The surface of the CRISPR-associated endoribonuclease Cas2 covered by the binder was a stretch of β-sheet bordered by helices and loops, where nonpolar side chains lay among polar and charged ones. The binder was a nanobody, and residues are numbered sequentially along each chain, not by an antibody scheme. The structures and binding effects described here, however plausible, were computed and not measured.

Target sequence: MGSQFIVVVYDISNDKRRTKLHNALLDHGTPVQYSVFECLLDEDGLARMKRAVGKIIRPRVDRVRYYYLCQSCLKKVEITSGVEVLSEEQVIVV

Starting nanobody and initial running best: QVQLQESGGGLVQAGGSLRLSCAASGNTLSKAIMGWYRQAPGKEREFVAAINAGGITLYADSVKGRFTISRDNAKNTVYLQMNSLKPEDTAVYYCASLLGLYWGQGTQVTVSS

In silico complex, binder last:
């Protein structure tokens, strides 16, 4: 009620646009893997994030997916922790 | 690596209160989404609450209005204030980050009638 947990996954072929999108998404969520953000946002925050994404992507060639996770689904998320995914800590640490 | 240490669990009578703490070491949590999960004997782990860097929260329906998640970035610590406790809140409570990428070892909460 009020806020939502959202996973944002994107596929942007242009390097400069991809970097710009990554940097913009840092205002809205936490990068957890290459091209994957986890966000906890209320309605206003979600609208702001979608607006920011829309200013950067080119819809004809770029793809962004929003996965809205319900509360009961959060417990089902599985991670193969301890693998080279943690090298993304150097990307995520900031 | 981030290490998470829970504390504050114990035995409490129904209607009572407890405050759980989750202290992080090895890295700062100021930008992370942090959460609490719980697992009762014989049941699956379930989501309890989460808080983002900006203070936006999310609660499971079963605890809404009774539990409050908060964070103190200066102490690199997340808290769960549990009020109006019920026997069904009995569980091991786990602190976690990033949808469970890092987990604490858990702290037992037992609510007696």
């Amino acid at each position: 009620m009020g806020s939502q947990f959202i996973v944002v996954v994107y596929d942007i072929s242009n390097d400069k646009r991809r970097t710009k999108l990554h940097n913009a998404l840092l205002d809205h969520g936490t990068p957890v893997q290459y091209s994957v953000f986890e966000c906890l946002l209320d309605e206003d925050g979600l609208a702001r994030m979608k607006r920011a994404v829309g200013k950067i992507i080119r819809p004809r060639v770029d793809r962004v997916r929003y996965y809205y996770l319900c509360q009961s689904c959060l417990k089902k998320v599985e991670i193969t922790s301890g693998v080279e995914v943690l090298s993304e800590e150097q990307v995520i640490v900031v | 690596q981030v290490q998470l240490q829970e504390s504050g669990g114990g035995l409490v009578q129904a209607g009572g209160s407890l405050r759980l703490s989750c202290a992080a070491s090895g890295n700062t949590l100021s930008k992370a989404i942090m959460g609490w999960y719980r697992q009762a004997p014989g049941k699956e782990r379930e989501f309890v609450a989460a808080i983002n860097a900006g203070g936006i929260t999310l609660y499971a329906d079963s605890v809404k209005g009774r539990f409050t998640i908060s964070r103190d970035n200066a102490k690199n610590t997340v808290y769960l204030q549990m009020n109006s406790l019920k026997p069904e809140d009995t569980a091991v409570y786990y602190c976690a980050s990033l949808l469970g990428l890092y987990w604490g070892q858990g702290t037992q909460v037992t609510v007696s009638s």

## Mutant 1: K31L/L98F

Had the binder taken on K31L/L98F, the predicted result would have been weaker binding. The changes removed a charge from CDR1 and put an aromatic ring in CDR3. Neither the start nor the mutant could be placed reliably on Cas2, so no contacts explained the decline.

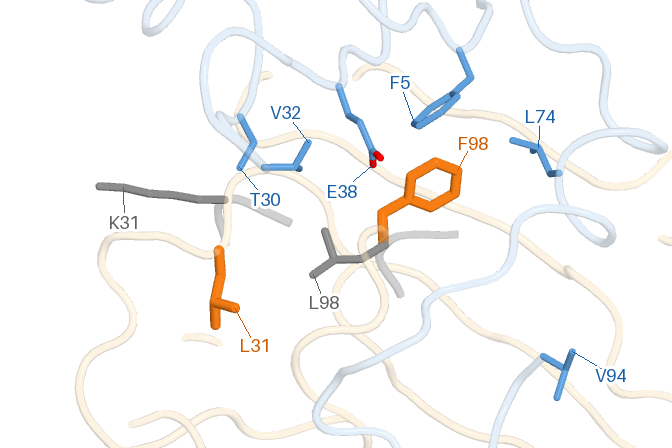
K31L and L98F near target F5, T30, V32 and E38, with old side chains gray, new ones orange and target residues blue. Here and below, any dashes link polar atoms that lie close in one sampled model; the description keeps to bonds found in a majority of the models.

## Mutant 2: Y59K/L98E/L101F

Y59K/L98E/L101F seemed to diminish predicted affinity. Charges entered CDR2 and CDR3, and another CDR3 leucine became aromatic. The binding mode remained uncertain, as did the cause of the loss.

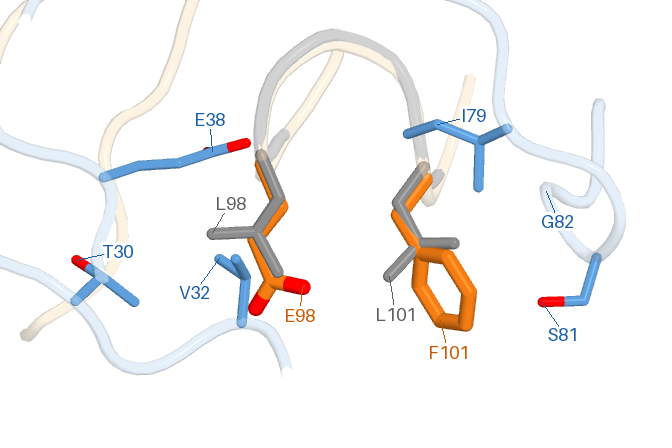
L98E and L101F near target V32, E38 and I79, with the old binder overlaid on the new pose.

## Mutant 3: I51L/L99Y

For I51L/L99Y, predicted affinity was compromised. This paired a conservative CDR2 change with a larger, more polar CDR3 side chain, again without a dependable pose to interpret.

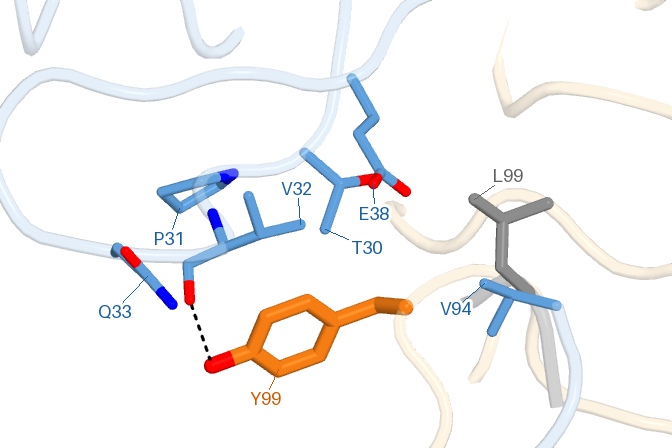
L99Y near target P31, V32 and E38, with the old binder overlaid on the new pose.

## Mutant 4: L98K/L101Y

With L98K/L101Y, the binder would have been expected to bind about as before. A pose did emerge, with K98 against target V32 and Y101 against target I79 and G82, but these contacts brought no clear advantage. The start remained the running best.

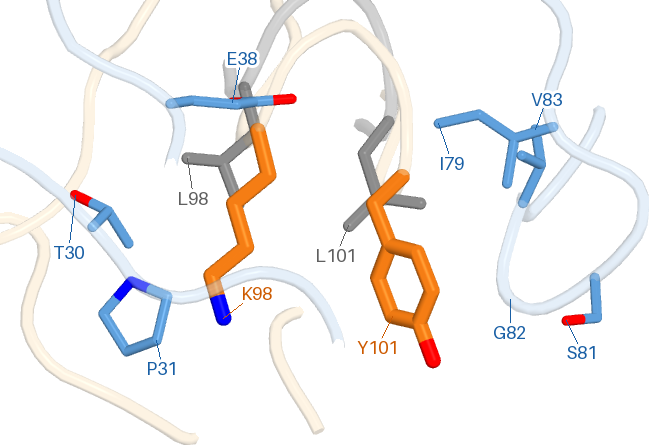
L98K and L101Y near target E38, I79 and G82.

## Mutant 5: A32R/L98V/G100L

A32R/L98V/G100L appeared to enhance computed affinity. Where the start had no settled pose, binder V98 now rested on target F5 and L100 on target V32, while R32 in CDR1 grazed target T30 and L86. Covering nonpolar strand residues plausibly helped, although no change was tested alone. All three were carried forward.

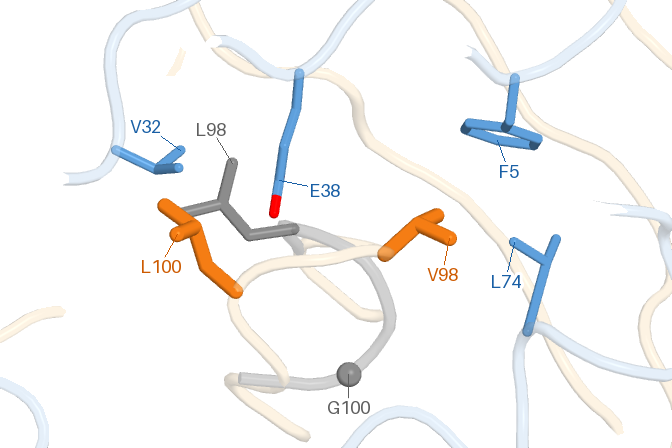
L98V and G100L near target F5 and V32, with the old binder overlaid on the new pose.

## Mutant 6: K31R/L58W

For K31R/L58W, predicted affinity was greatly improved. Binder position 31 kept its backbone hydrogen bond to target T30. In CDR2, L58 had touched target L40 and Q71, and W58 reached S3, F5 and L74 as well. The broad indole, spanning strand and helix, was the likelier contributor, though its effect was not isolated. Both changes joined the running best.

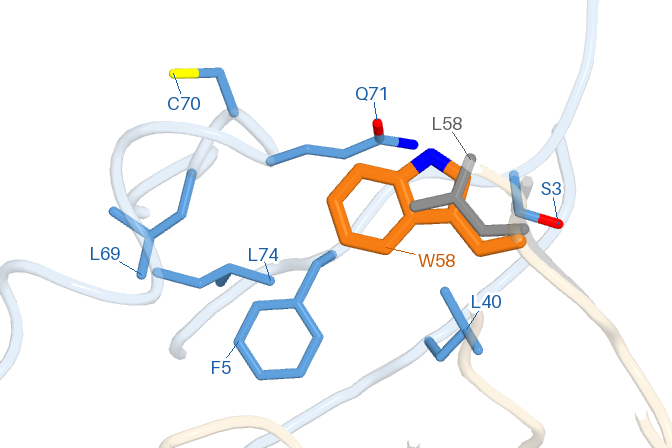
L58W among target S3, F5, L40, Q71 and L74.

## Mutant 7: L99M/L101E

Had the binder adopted L99M/L101E, a large loss of binding would have been expected. L99 had lain against target F5, E38 and V77, and L101 against target I79; the mutant had no reliable placement. A carboxylate beside nonpolar I79 may have been costly, as may methionine's extra flexibility.

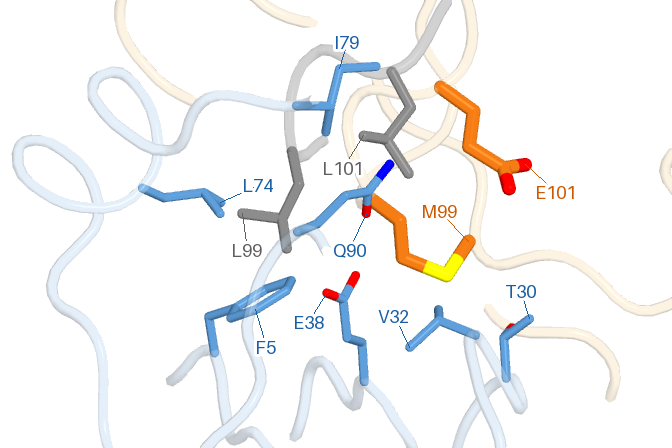
L99M and L101E near target F5, E38 and I79.

## Mutant 8: W58E/Y59Q

W58E/Y59Q seemed to diminish modelled affinity sharply, and the pose became uncertain. W58 had covered the patch around target F5, L40 and L74, which a smaller, charged glutamate probably suited poorly. Y59 had bonded to target Q71 through its backbone, so the role of its side chain was less clear.

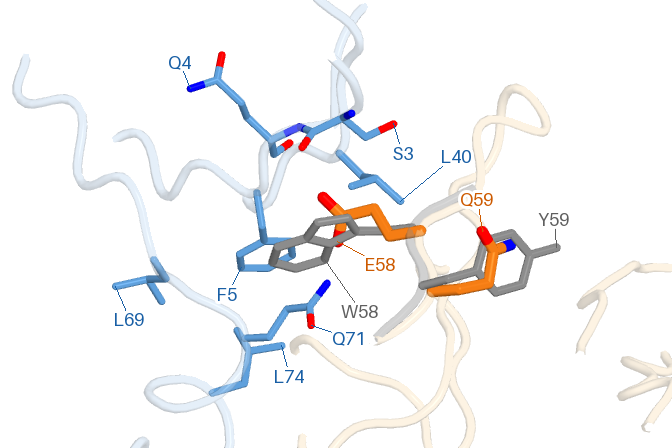
W58E and Y59Q near target F5, L40 and Q71, with the mutant overlaid on the earlier pose.

## Mutant 9: R32W/I33M/Y102I

For R32W/I33M/Y102I, predicted affinity was severely compromised. In the running best, R32 formed a salt bridge with target E84, I33 nestled among target F5, E38, C39 and L40, and Y102 hydrogen-bonded to target V83, E84 and V85. No clear pose survived, and lost charge pairing, altered packing or the missing hydroxyl could each have contributed.

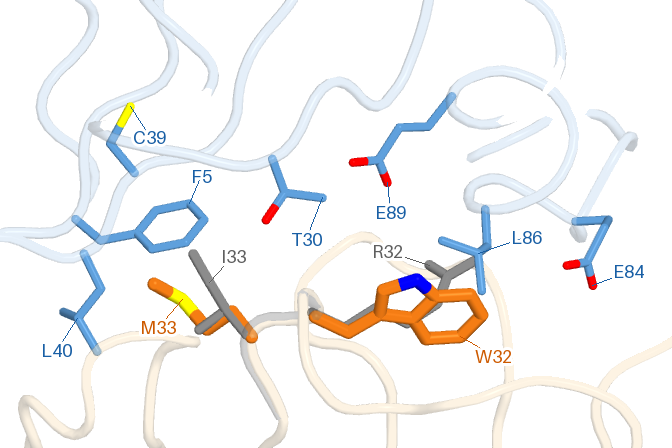
R32W and I33M near target F5, L40 and E84, with the mutant overlaid on the earlier pose.

## Mutant 10: I33Q/Y102F

Taking on I33Q/Y102F would, by prediction, have cost the binder much of its binding. Glutamine brought a polar amide to the position facing target F5 and L40, while phenylalanine lacked tyrosine's hydroxyl for bonding to the target's V83–V85 stretch. Either might explain why the pose became indefinite.

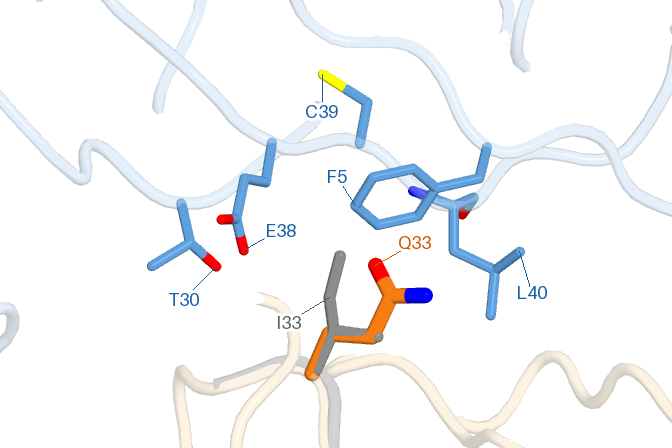
I33Q near target F5, E38, C39 and L40, with the mutant overlaid on the earlier pose.

## Mutant 11: A50S/Y59L

A50S/Y59L appeared to reduce computed affinity greatly, leaving no trustworthy pose. A50 had only brushed target L40, and the bond from Y59 to target Q71 used backbone atoms that leucine retained. Serine may have been too polar beside L40, but the contacts did not explain so large a loss.

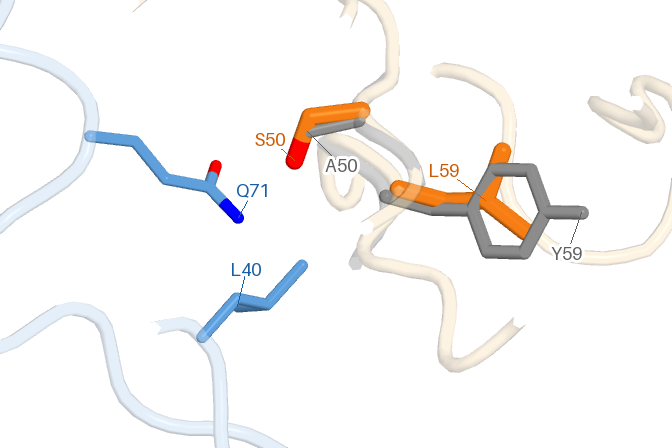
A50S and Y59L near target L40 and Q71, with the mutant overlaid on the earlier pose.

## Mutant 12: N27D/L101I/Y102I

For N27D/L101I/Y102I, expected affinity was compromised. D27 lost a glancing contact with target S87, I101 still met target I79, and binder I56 gained contact with target L41. I102 kept none of tyrosine's packing or hydrogen bonds along target V83–V85, perhaps the main cost.

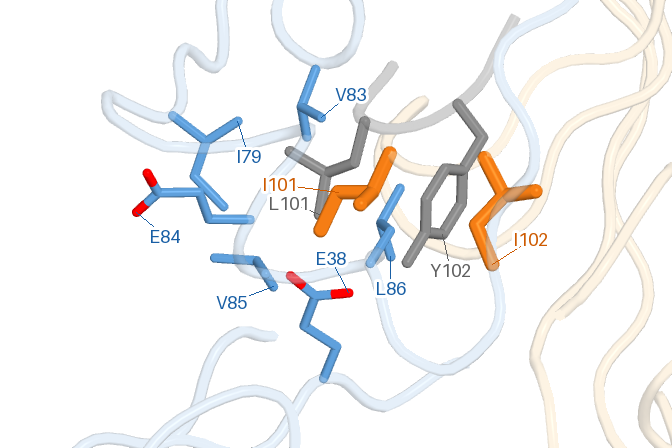
L101I and Y102I near target I79, V83, E84 and V85.

## Mutant 13: A50V/L101G

Had the binder acquired A50V/L101G, the predicted result would have been stronger binding. V50 pressed against target L40, which alanine had scarcely reached, while G101 gave up most of the contact with target I79. Elsewhere, binder V98 left target F5, R32 gained a hydrogen bond to the backbone of target P31 and a salt bridge with target E38, and the backbone of I33 bonded to E38 too. Valine may have filled a gap while glycine let the loops resettle. Both changes entered the running best.

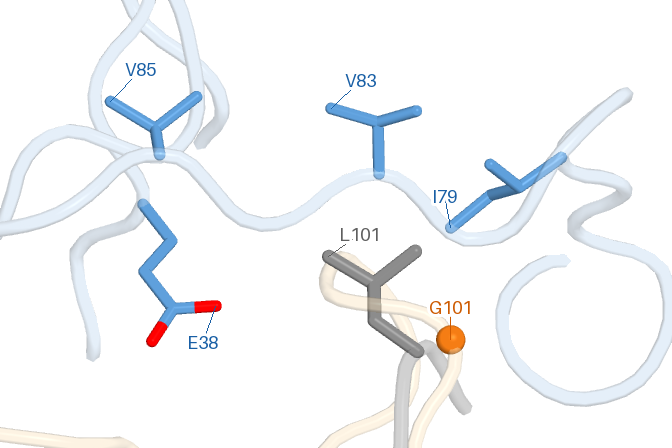
L101G near target E38, I79, V83 and V85.

## Mutant 14: T28Q/I33F

T28Q/I33F seemed to diminish predicted affinity steeply, and the binder could no longer be placed with confidence. T28 had made no lasting contact, whereas I33 had fitted against target F5, E38, C39 and L40. A phenyl ring was probably too bulky there.

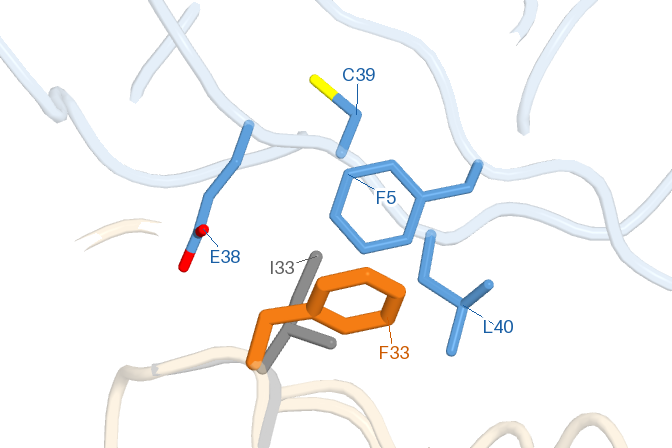
I33F near target F5, E38, C39 and L40, with the mutant overlaid on the earlier pose.

## Mutant 15: I56F/L100F

For I56F/L100F, modelled affinity was badly compromised. I56 had leaned on target L40 and L100 on target V32, but the aromatic pair gave no settled pose. Since both positions stayed hydrophobic, size or shape was the likelier problem.

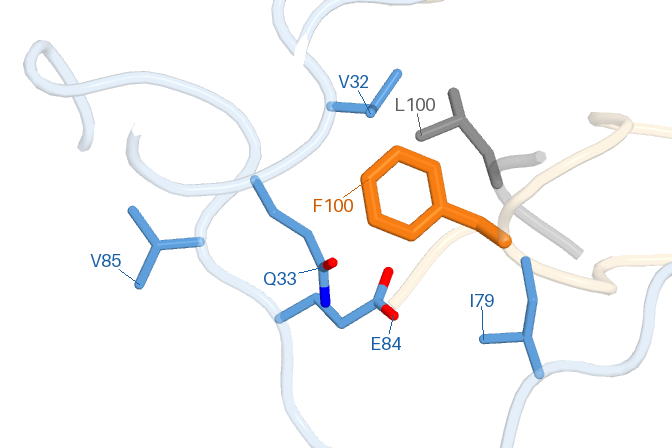
L100F near target V32, Q33 and I79.

## Mutant 16: W58L/L100G

With W58L/L100G, the binder would have been expected to bind far more weakly. W58 had spanned target S3, F5, L40, C70 and Q71, and L100 had covered target V32. Reverting both to their smaller starting residues left the pose unresolved, presumably because too little surface was buried.

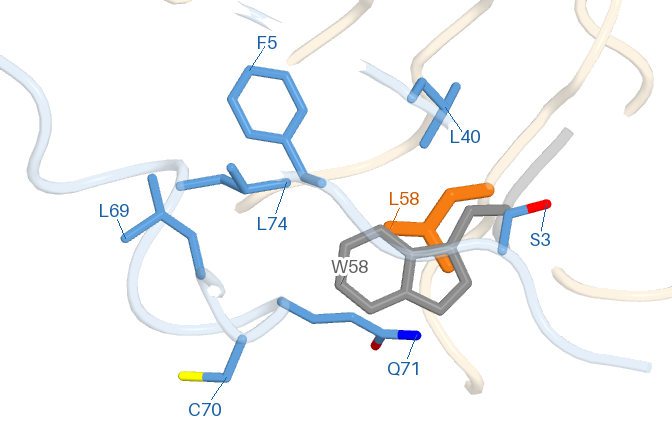
W58L near target S3, F5, L40, C70 and Q71.

## What the target favored

The best design overall was mutant 13, which carried K31R/A32R/A50V/L58W/L98V/G100L/L101G and was predicted to bind far better than the start, with a well-defined interface.

Final sequence: QVQLQESGGGLVQAGGSLRLSCAASGNTLSRRIMGWYRQAPGKEREFVAVINAGGITWYADSVKGRFTISRDNAKNTVYLQMNSLKPEDTAVYYCASVLLGYWGQGTQVTVSS

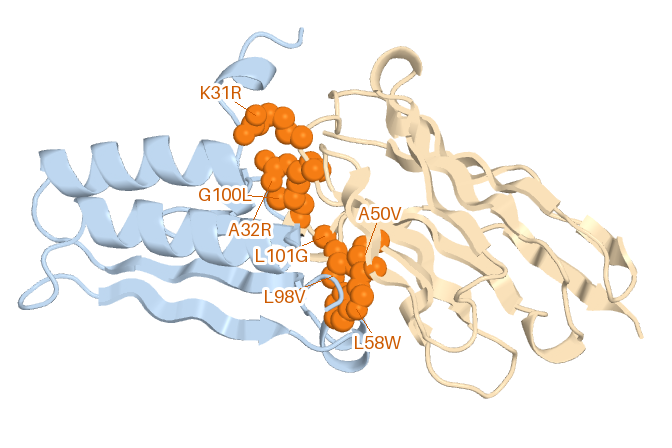
The final complex, with Cas2 pale blue, the binder pale orange and side chains that differ from the start as orange spheres.

The predictions favored a closely fitted nonpolar cover over target F5 and L40: a broad aromatic at binder position 58 and branched aliphatic side chains at 33, 50, 56 and 99. Binder V98 and L100 extended it to target V77 and V32, while glycine sufficed at 101.

Polar contacts surrounded this core. Binder R32 paired with target E38, R31 and N52 bonded to the backbones of target L26 and L40, and the backbones of T57 and Y59 held target S3 and Q71. In the framework, Y37, E44 and R45 engaged target K75, and F47 met target Q71 and L74.

The predictions disfavored mutants that put polar or charged groups at binder positions 33, 50 or 58, placed aromatic rings at 33, 56 or 100, or shrank 58 and 100 together. Every mutant replacing Y59 or Y102 also fared worse, although Y102 was not among the final contacts. Because changes always came in groups, each preference for a single position remained an inference.